# Nanobody mutations at a loop surface of the phosphatase primo-2

The binder covers a surface made mostly of loops, where a tryptophan, two adjacent tyrosines and an isoleucine lie among histidines and acidic residues. This surface belongs to low molecular weight phosphotyrosine protein phosphatase 2 (primo-2) of Drosophila melanogaster, and the binder is a 120-residue nanobody. Every structure and binding outcome described here comes from computation rather than experiment.

Target sequence: MGKRSQKSSVLMVCVGNLCRSPIAEAVMRDLVARAGLQGEWHVESAGIEDWHSGHQPDERALNVLARHNIEYNGKARVLAPEDFLEFDYIFAMDLSNLAALRRMAPKGTTAKLLILGNFGLKPDERIIEDPYYDIGEASFEEIYRQCSIACRNFLKQARLKQIM

Starting nanobody: EVQLVESGGGLVQPGGSLTLSCAASGSTFSIWALAWYRQAPGKKRELVAGITYGGKTRYMDSVKGRFTISRDNAKNSVYLQMNSLRAEDTAVYYCAAHTWSEPSGRTDYWGQGTLVTVSS

This is the structural model for those sequences.
Amino acid sequence: MGKRSQKSSVLMVCVGNLCRSPIAEAVMRDLVARAGLQGEWHVESAGIEDWHSGHQPDERALNVLARHNIEYNGKARVLAPEDFLEFDYIFAMDLSNLAALRRMAPKGTTAKLLILGNFGLKPDERIIEDPYYDIGEASFEEIYRQCSIACRNFLKQARLKQIM
Amino acid sequence: EVQLVESGGGLVQPGGSLTLSCAASGSTFSIWALAWYRQAPGKKRELVAGITYGGKTRYMDSVKGRFTISRDNAKNSVYLQMNSLRAEDTAVYYCAAHTWSEPSGRTDYWGQGTLVTVSS
Repeated sequence: MGKRSQKSSVLMVCVGNLCRSPIAEAVMRDLVARAGLQGEWHVESAGIEDWHSGHQPDERALNVLARHNIEYNGKARVLAPEDFLEFDYIFAMDLSNLAALRRMAPKGTTAKLLILGNFGLKPDERIIEDPYYDIGEASFEEIYRQCSIACRNFLKQARLKQIM
Repeated sequence: EVQLVESGGGLVQPGGSLTLSCAASGSTFSIWALAWYRQAPGKKRELVAGITYGGKTRYMDSVKGRFTISRDNAKNSVYLQMNSLRAEDTAVYYCAAHTWSEPSGRTDYWGQGTLVTVSS
């Protein structure tokens, strides 16, 4: 058994695990905590590429989370084959991330590979864009907004057993 | 520290071409990505194109198919080939180095800029 027997598990994935997926992880964990569901949900994040393993997130991501009263202490890690067997849900931020997840998924993968933004966001907002080259924090604040809507919608749907 | 020196800007007619060059020097071992940004009068500085150490590229939509970014890692240099230039491409173009180091994390360095004017 590679999965946690008593918790639903979510892995947030972007390329480097520095900008988008730490925000998504932190938002989801905060929502779980506010709903009193810490005993029922496990949340992590990971990167498709190992370039930044061990690094703290982009300071802009940490600053946006801090402005929303969310502390984040995670470090970047690379996605491992075991994650596809151990997590119930693996969320891509964009279509390139999803394509990479599908290529990396080993035979026997049990995780659902999904686009995070498909949960509750309007069609033109469903891609959570890579902010790496953006100047300033505006795009990180937008990512926070997108993640907040998507994680809230996902959690509601998961609790009603509406996710396929 | 990283120092960046741009060259290749100038005046060009619509439909013309220019090549921008940027040489990085100093503590270049920590450069993760090199990029070109531009700033037109009264507008915010925006990404034009970026390239990672491994060669992965990104372009703003309005330049895709017309501009090509490339890098020479041995020379710590980045190039922007600009073809089919339009009046709206007129801007100061800035070279940027996005670096990562322990314990500081991400640090960005900027060149002084080179002016590109596209005019009849």

Numbering runs sequentially along each chain and follows no antibody scheme. Mutations are always in the binder, and each trial is compared with the incumbent, the best design so far.

In the starting model, target Y133 lies against binder A33, A35, Y37, L47, R58 and H98, and forms a hydrogen bond with the backbone of binder I51. Framework residues Y37, R45 and W110 surround target I135. From the binding loops, or CDRs, W32 meets target W51 and Y132, W100 meets target L18 and H55, and R106 forms a salt bridge with target D58.

## Trial 1: S101T

The predicted effect of S101T on binding is neutral. Neither serine nor threonine at this CDR3 position keeps a contact with the target, so the added methyl group has no evident partner. Elsewhere, binder K56 gains a hydrogen bond to target S96, while binder W32 loses its packing against target Y132. The starting design remains the incumbent.

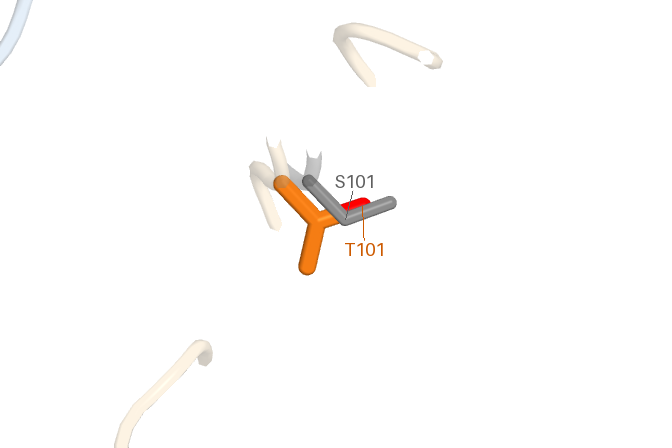
S101T is shown with the old side chain in gray and the new one in orange; target residues, otherwise blue, are too distant to be drawn. In every panel, a dashed line is a polar contact in that particular model; the text counts only contacts that most of the models share.

## Trial 2: G54S, K56R and R58K

Should G54S, K56R and R58K be adopted, the target is predicted to be held more tightly. All three lie in CDR2. R56 forms a salt bridge with target E49, where lysine had no lasting contact, and S54 newly grazes the same glutamate. K58 preserves the arginine's hydrogen bond to the backbone of target D130 and its packing against Y133. Binder W100 also gains contact with target P57.

Arginine's long reach and broad charged group suit a carboxylate, but this trial cannot assign the gain to any single mutation. All three are carried forward.

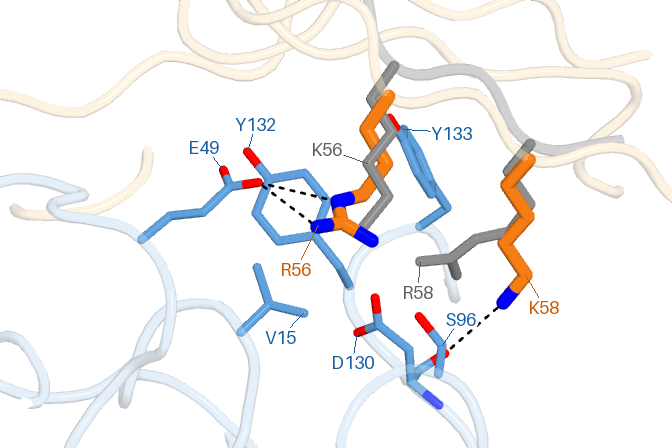
R58K and K56R are shown with target V15, E49, S96, D130, Y132 and Y133.

## Trial 3: W32L, A35W, R56V and W100Y

Provided W32L, A35W, R56V and W100Y are present, the binder's hold is expected to loosen greatly. The variant cannot be placed reliably, so only the former contacts are informative. In the incumbent, W32 of CDR1 lies against target W51, H52 and Y132, and R56 pairs with target E49. Binder W100 contacts target L18, H55, P57 and D58, with a hydrogen bond to H55.

The small binder A35 sits against target Y133, where tryptophan may not fit. Crowding there and reduced aromatic surface at positions 32 and 100 are both plausible causes. The mutations are discarded.

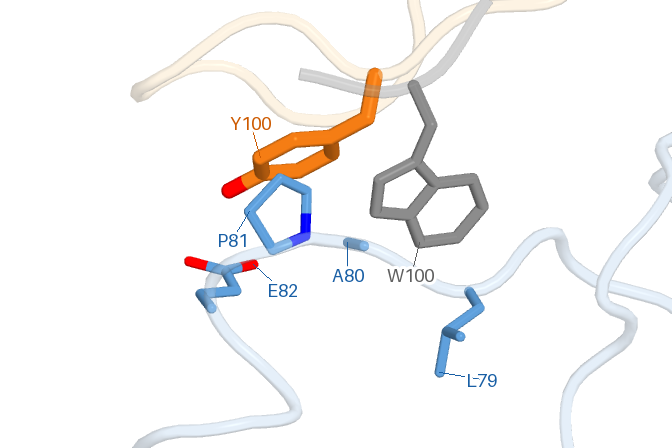
W100Y is shown with target L79, A80, P81 and E82, with the incumbent superimposed on the variant's pose.

## Trial 4: W32L, G50Y and T52W

With W32L, G50Y and T52W, the modelled complex seems far more loosely bound. Again, no dependable binding arrangement emerges. In the incumbent's CDR2, G50 just reaches target Y133 and T52 rests against target W51, so large rings at these positions may obstruct the target's own aromatic residues. Leucine also removes the flat ring at position 32. Although trial 3 shares W32L, neither trial isolates it. The incumbent is retained.

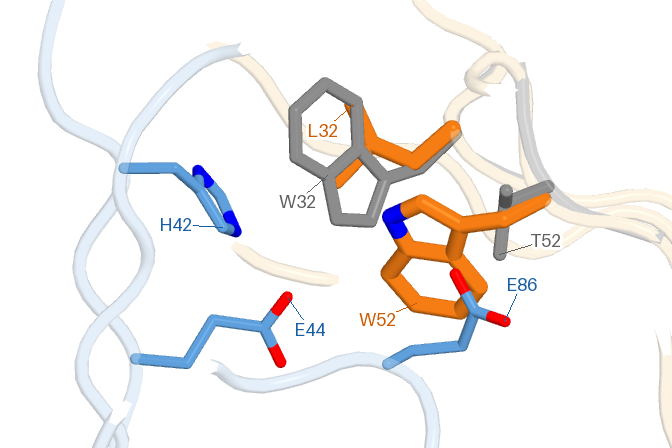
W32L and T52W are shown with target H42, E44 and E86, with the incumbent superimposed on the variant's pose.

## Trial 5: F29S, W32Y, S54G and K58R

The computed effect of F29S, W32Y, S54G and K58R on binding is positive. Y32 keeps the tryptophan's packing against target W51, H52 and Y132 and adds a hydrogen bond to target E49. A ring bearing a hydroxyl appears well suited to this mixed aromatic and acidic patch, although its contribution is not isolated.

Nearby in CDR1, S29 brushes target W51, whereas phenylalanine had no stable contact. The other two mutations restore starting residues: G54 gives up a faint contact with target E49, and R58 keeps the lysine's partners. Packing is lost between binder A33 and target Y132, and between binder E102 and target H55. This variant becomes the incumbent.

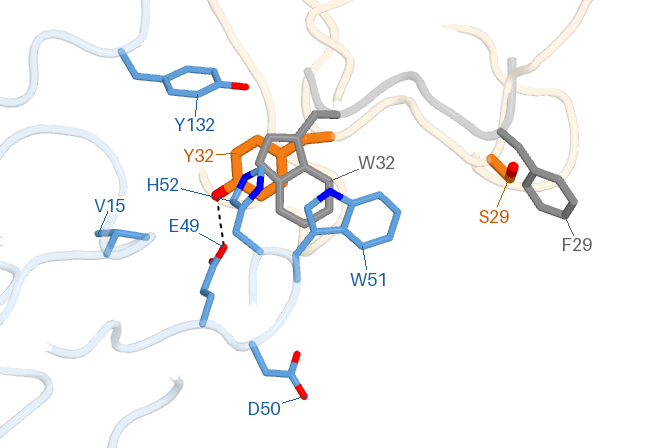
W32Y and F29S are shown with target V15, E49, D50, W51, H52 and Y132.

## Trial 6: S30M

Should S30M be adopted, the target is expected to be held about equally tightly. Like serine, methionine at this CDR1 position only skims target W51, so its longer hydrophobic chain seems to find little to bury against. Binder W100 loses contact with target Q56. The mutation is not kept.

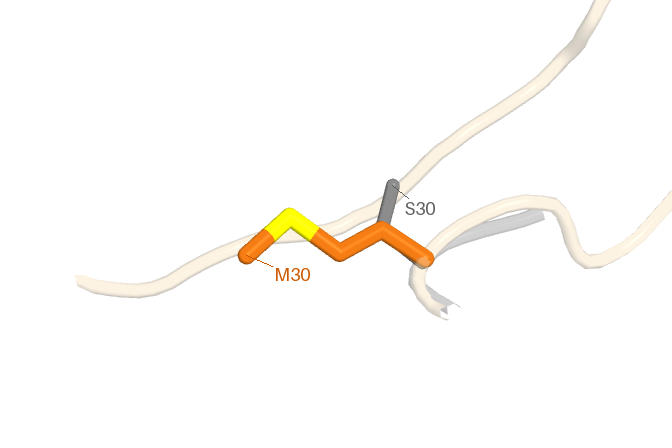
S30M is shown with no target residue near enough to draw.

## Trial 7: G54A, R58K and S104H

Provided G54A, R58K and S104H are present, the predicted hold on the target probably loosens. A54 gains a marginal contact with target E49, K58 retains the contacts with target D130 and Y133, and position 104 in CDR3 stays unengaged. Binder Y32 exchanges its hydrogen bond to target E49 for one to target Y132. Losing a charged partner could be unfavorable, but the cause of that exchange is unresolved. The incumbent stands.

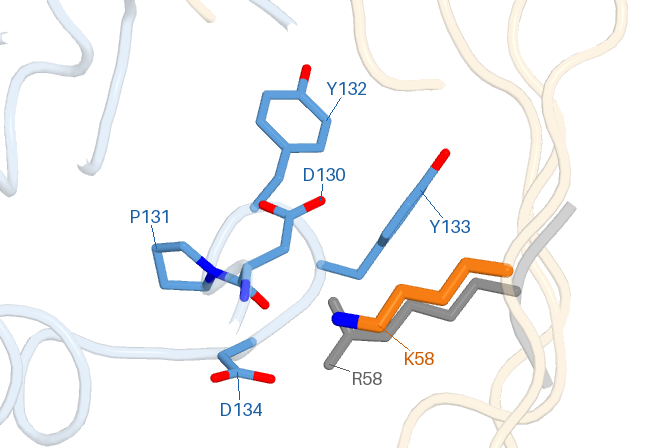
R58K is shown with target D130, P131, Y132, Y133 and D134.

## Trial 8: S29F, D61K and T107E

With S29F, D61K and T107E, the modelled complex seems about as tightly bound. F29, like serine, makes only glancing contact with target W51, which suggests that F29S contributes little in trial 5. Framework position 61 and CDR3 position 107 have no persistent target partner before or after their changes in charge. None of the three is retained.

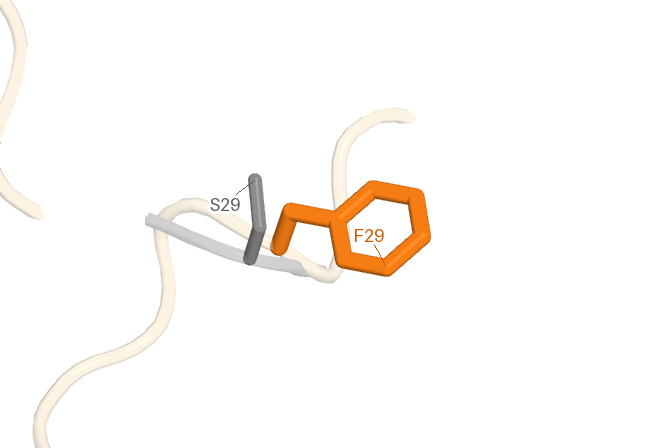
S29F is shown with no target residue within drawing range.

## Trial 9: S30R and G54A

The predicted effect of S30R and G54A on binding is slightly positive. R30 touches target W51 only lightly, as serine does, and neither glycine nor alanine at position 54 holds a contact here. The contacts do not explain the small gain. Both mutations enter the incumbent.

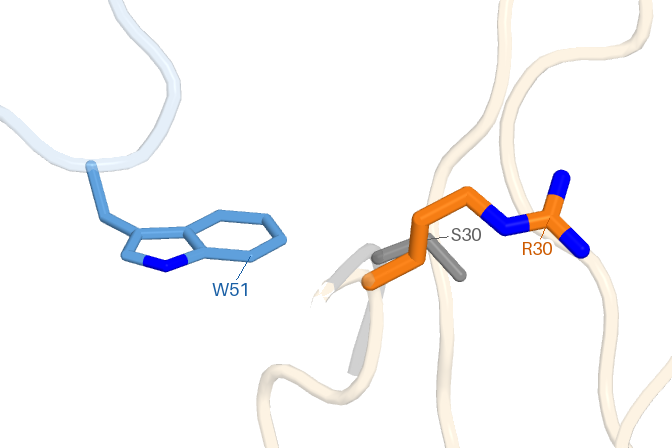
S30R is shown with target W51.

## Trial 10: E102L

Should E102L be adopted, the target is predicted to be held about as tightly as before. Leucine at this CDR3 position rests against target H55, where the incumbent's glutamate has no stable contact. Binder W100 also gains packing against target H52 and D58 and a hydrogen bond to H52. Added contacts therefore need not improve a prediction, and E102 stays.

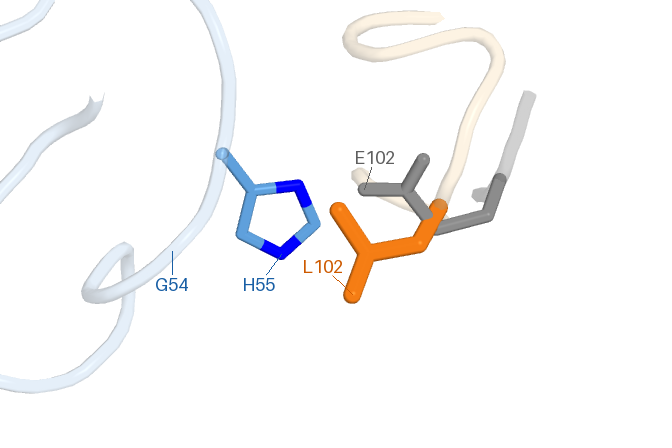
E102L is shown with target G54 and H55.

## Trial 11: S29V and S104H

Provided S29V and S104H are present, the binder's hold is expected to stay about the same. V29 loses serine's faint contact with target W51, while H104, like serine, only grazes target Q56. Binder R30 gains packing against target W51 as binder Y53 loses it, and W100 gains contact with target H52 and D58. These shifts may offset one another or simply matter little. The incumbent is unchanged.

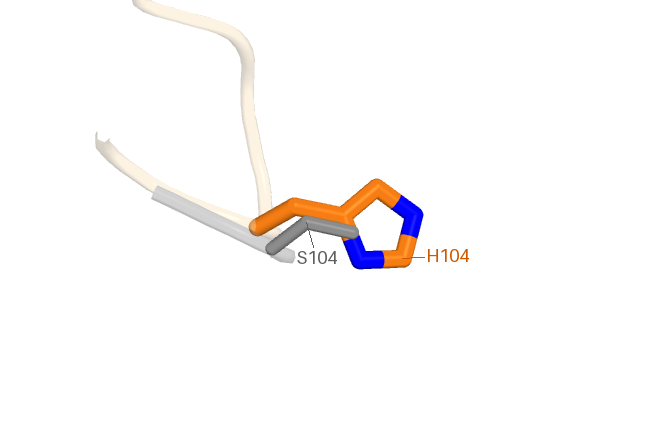
S104H is shown with no target residue close enough to appear.

## Trial 12: S29V, R30S and S101T

With S29V, R30S and S101T, the modelled complex seems more tightly bound. V29 gives up a marginal contact with target W51, S30 brushes that residue as arginine does, and position 101 remains without a partner. Elsewhere, binder R106 adds packing against target D58, its salt-bridge partner.

An indirect effect on loop shape is possible. However, S101T alone and S29V with S104H are neutral in earlier trials, so the gain may depend on the combination or its background. All three are carried forward.

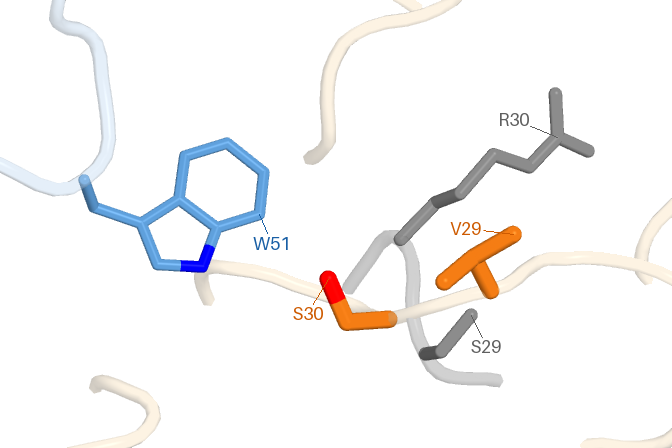
R30S and S29V are shown with target W51.

## Trial 13: P103L and R106F

The computed effect of P103L and R106F on binding is strongly negative. The variant has no trustworthy placement on the target. In the incumbent, R106 forms the salt bridge with target D58, donates a hydrogen bond to the backbone of target Y132 and lies against both residues.

Phenylalanine removes a positive charge close to the like-charged target R60, but can supply neither polar interaction. P103 only skims target Q56, yet its rigid ring may help shape CDR3, so either mutation could contribute. Both are rejected.

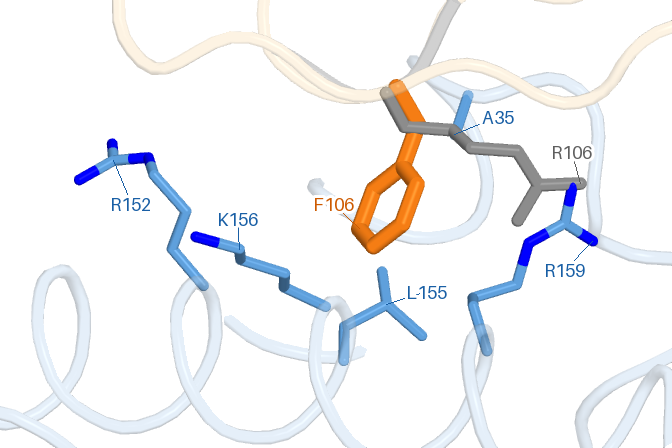
R106F is shown with target A35, R152, L155, K156 and R159, with the incumbent superimposed on the variant's pose.

## Trial 14: R56V

Should R56V be adopted, the target is expected to be held about equally tightly. Valine loses the salt bridge with target E49 and makes no replacement contact. The bridge thus appears dispensable in this background, perhaps because binder Y32 also engages that glutamate in the incumbent. This cautions against crediting K56R alone in trial 2 or blaming R56V in trial 3. R56 is retained.

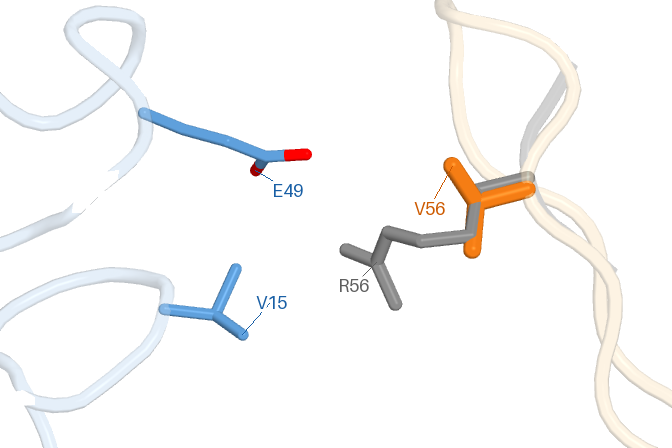
R56V is shown with target V15 and E49.

## The resulting design

The best design is the trial 12 variant, which differs from the start by F29V, W32Y, G54A, K56R and S101T. Its predicted binding is far better than that of the starting nanobody, and its interface is modelled with confidence.

Final nanobody: EVQLVESGGGLVQPGGSLTLSCAASGSTVSIYALAWYRQAPGKKRELVAGITYAGRTRYMDSVKGRFTISRDNAKNSVYLQMNSLRAEDTAVYYCAAHTWTEPSGRTDYWGQGTLVTVSS

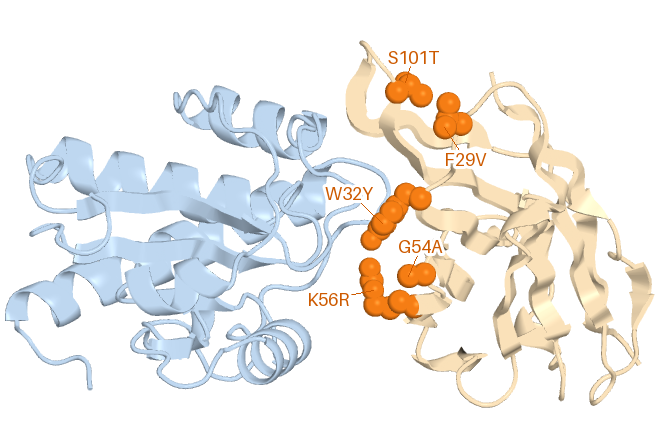
The whole final complex is shown with the target in pale blue, the binder in pale orange and the side chains that differ from the start as orange spheres.

## What the predictions favor

The favored designs preserve the contacts around target Y133 and I135. These come from small binder residues A33 and A35, the larger Y37, R45, L47, H98 and W110, and the backbone of I51. At binder position 58, either arginine or lysine reaches the backbone of target D130.

Around this core, the predictions favor an aromatic residue at binder position 32, where tyrosine both packs against target W51, H52 and Y132 and bonds to E49. The best design also keeps aromatic Y53 and W100 against target W51, with W100 reaching H55, and arginine at 106 against target D58 and the backbone of Y132. Binder positions 29, 30, 56, 101 and 102 tolerate substitution, although peripheral changes can matter in combination.

The changes to avoid, each tested only alongside others, are bulky rings at binder positions 35, 50 and 52, leucine at 32, tyrosine at 100, and the joint replacement of P103 and R106 by hydrophobic residues.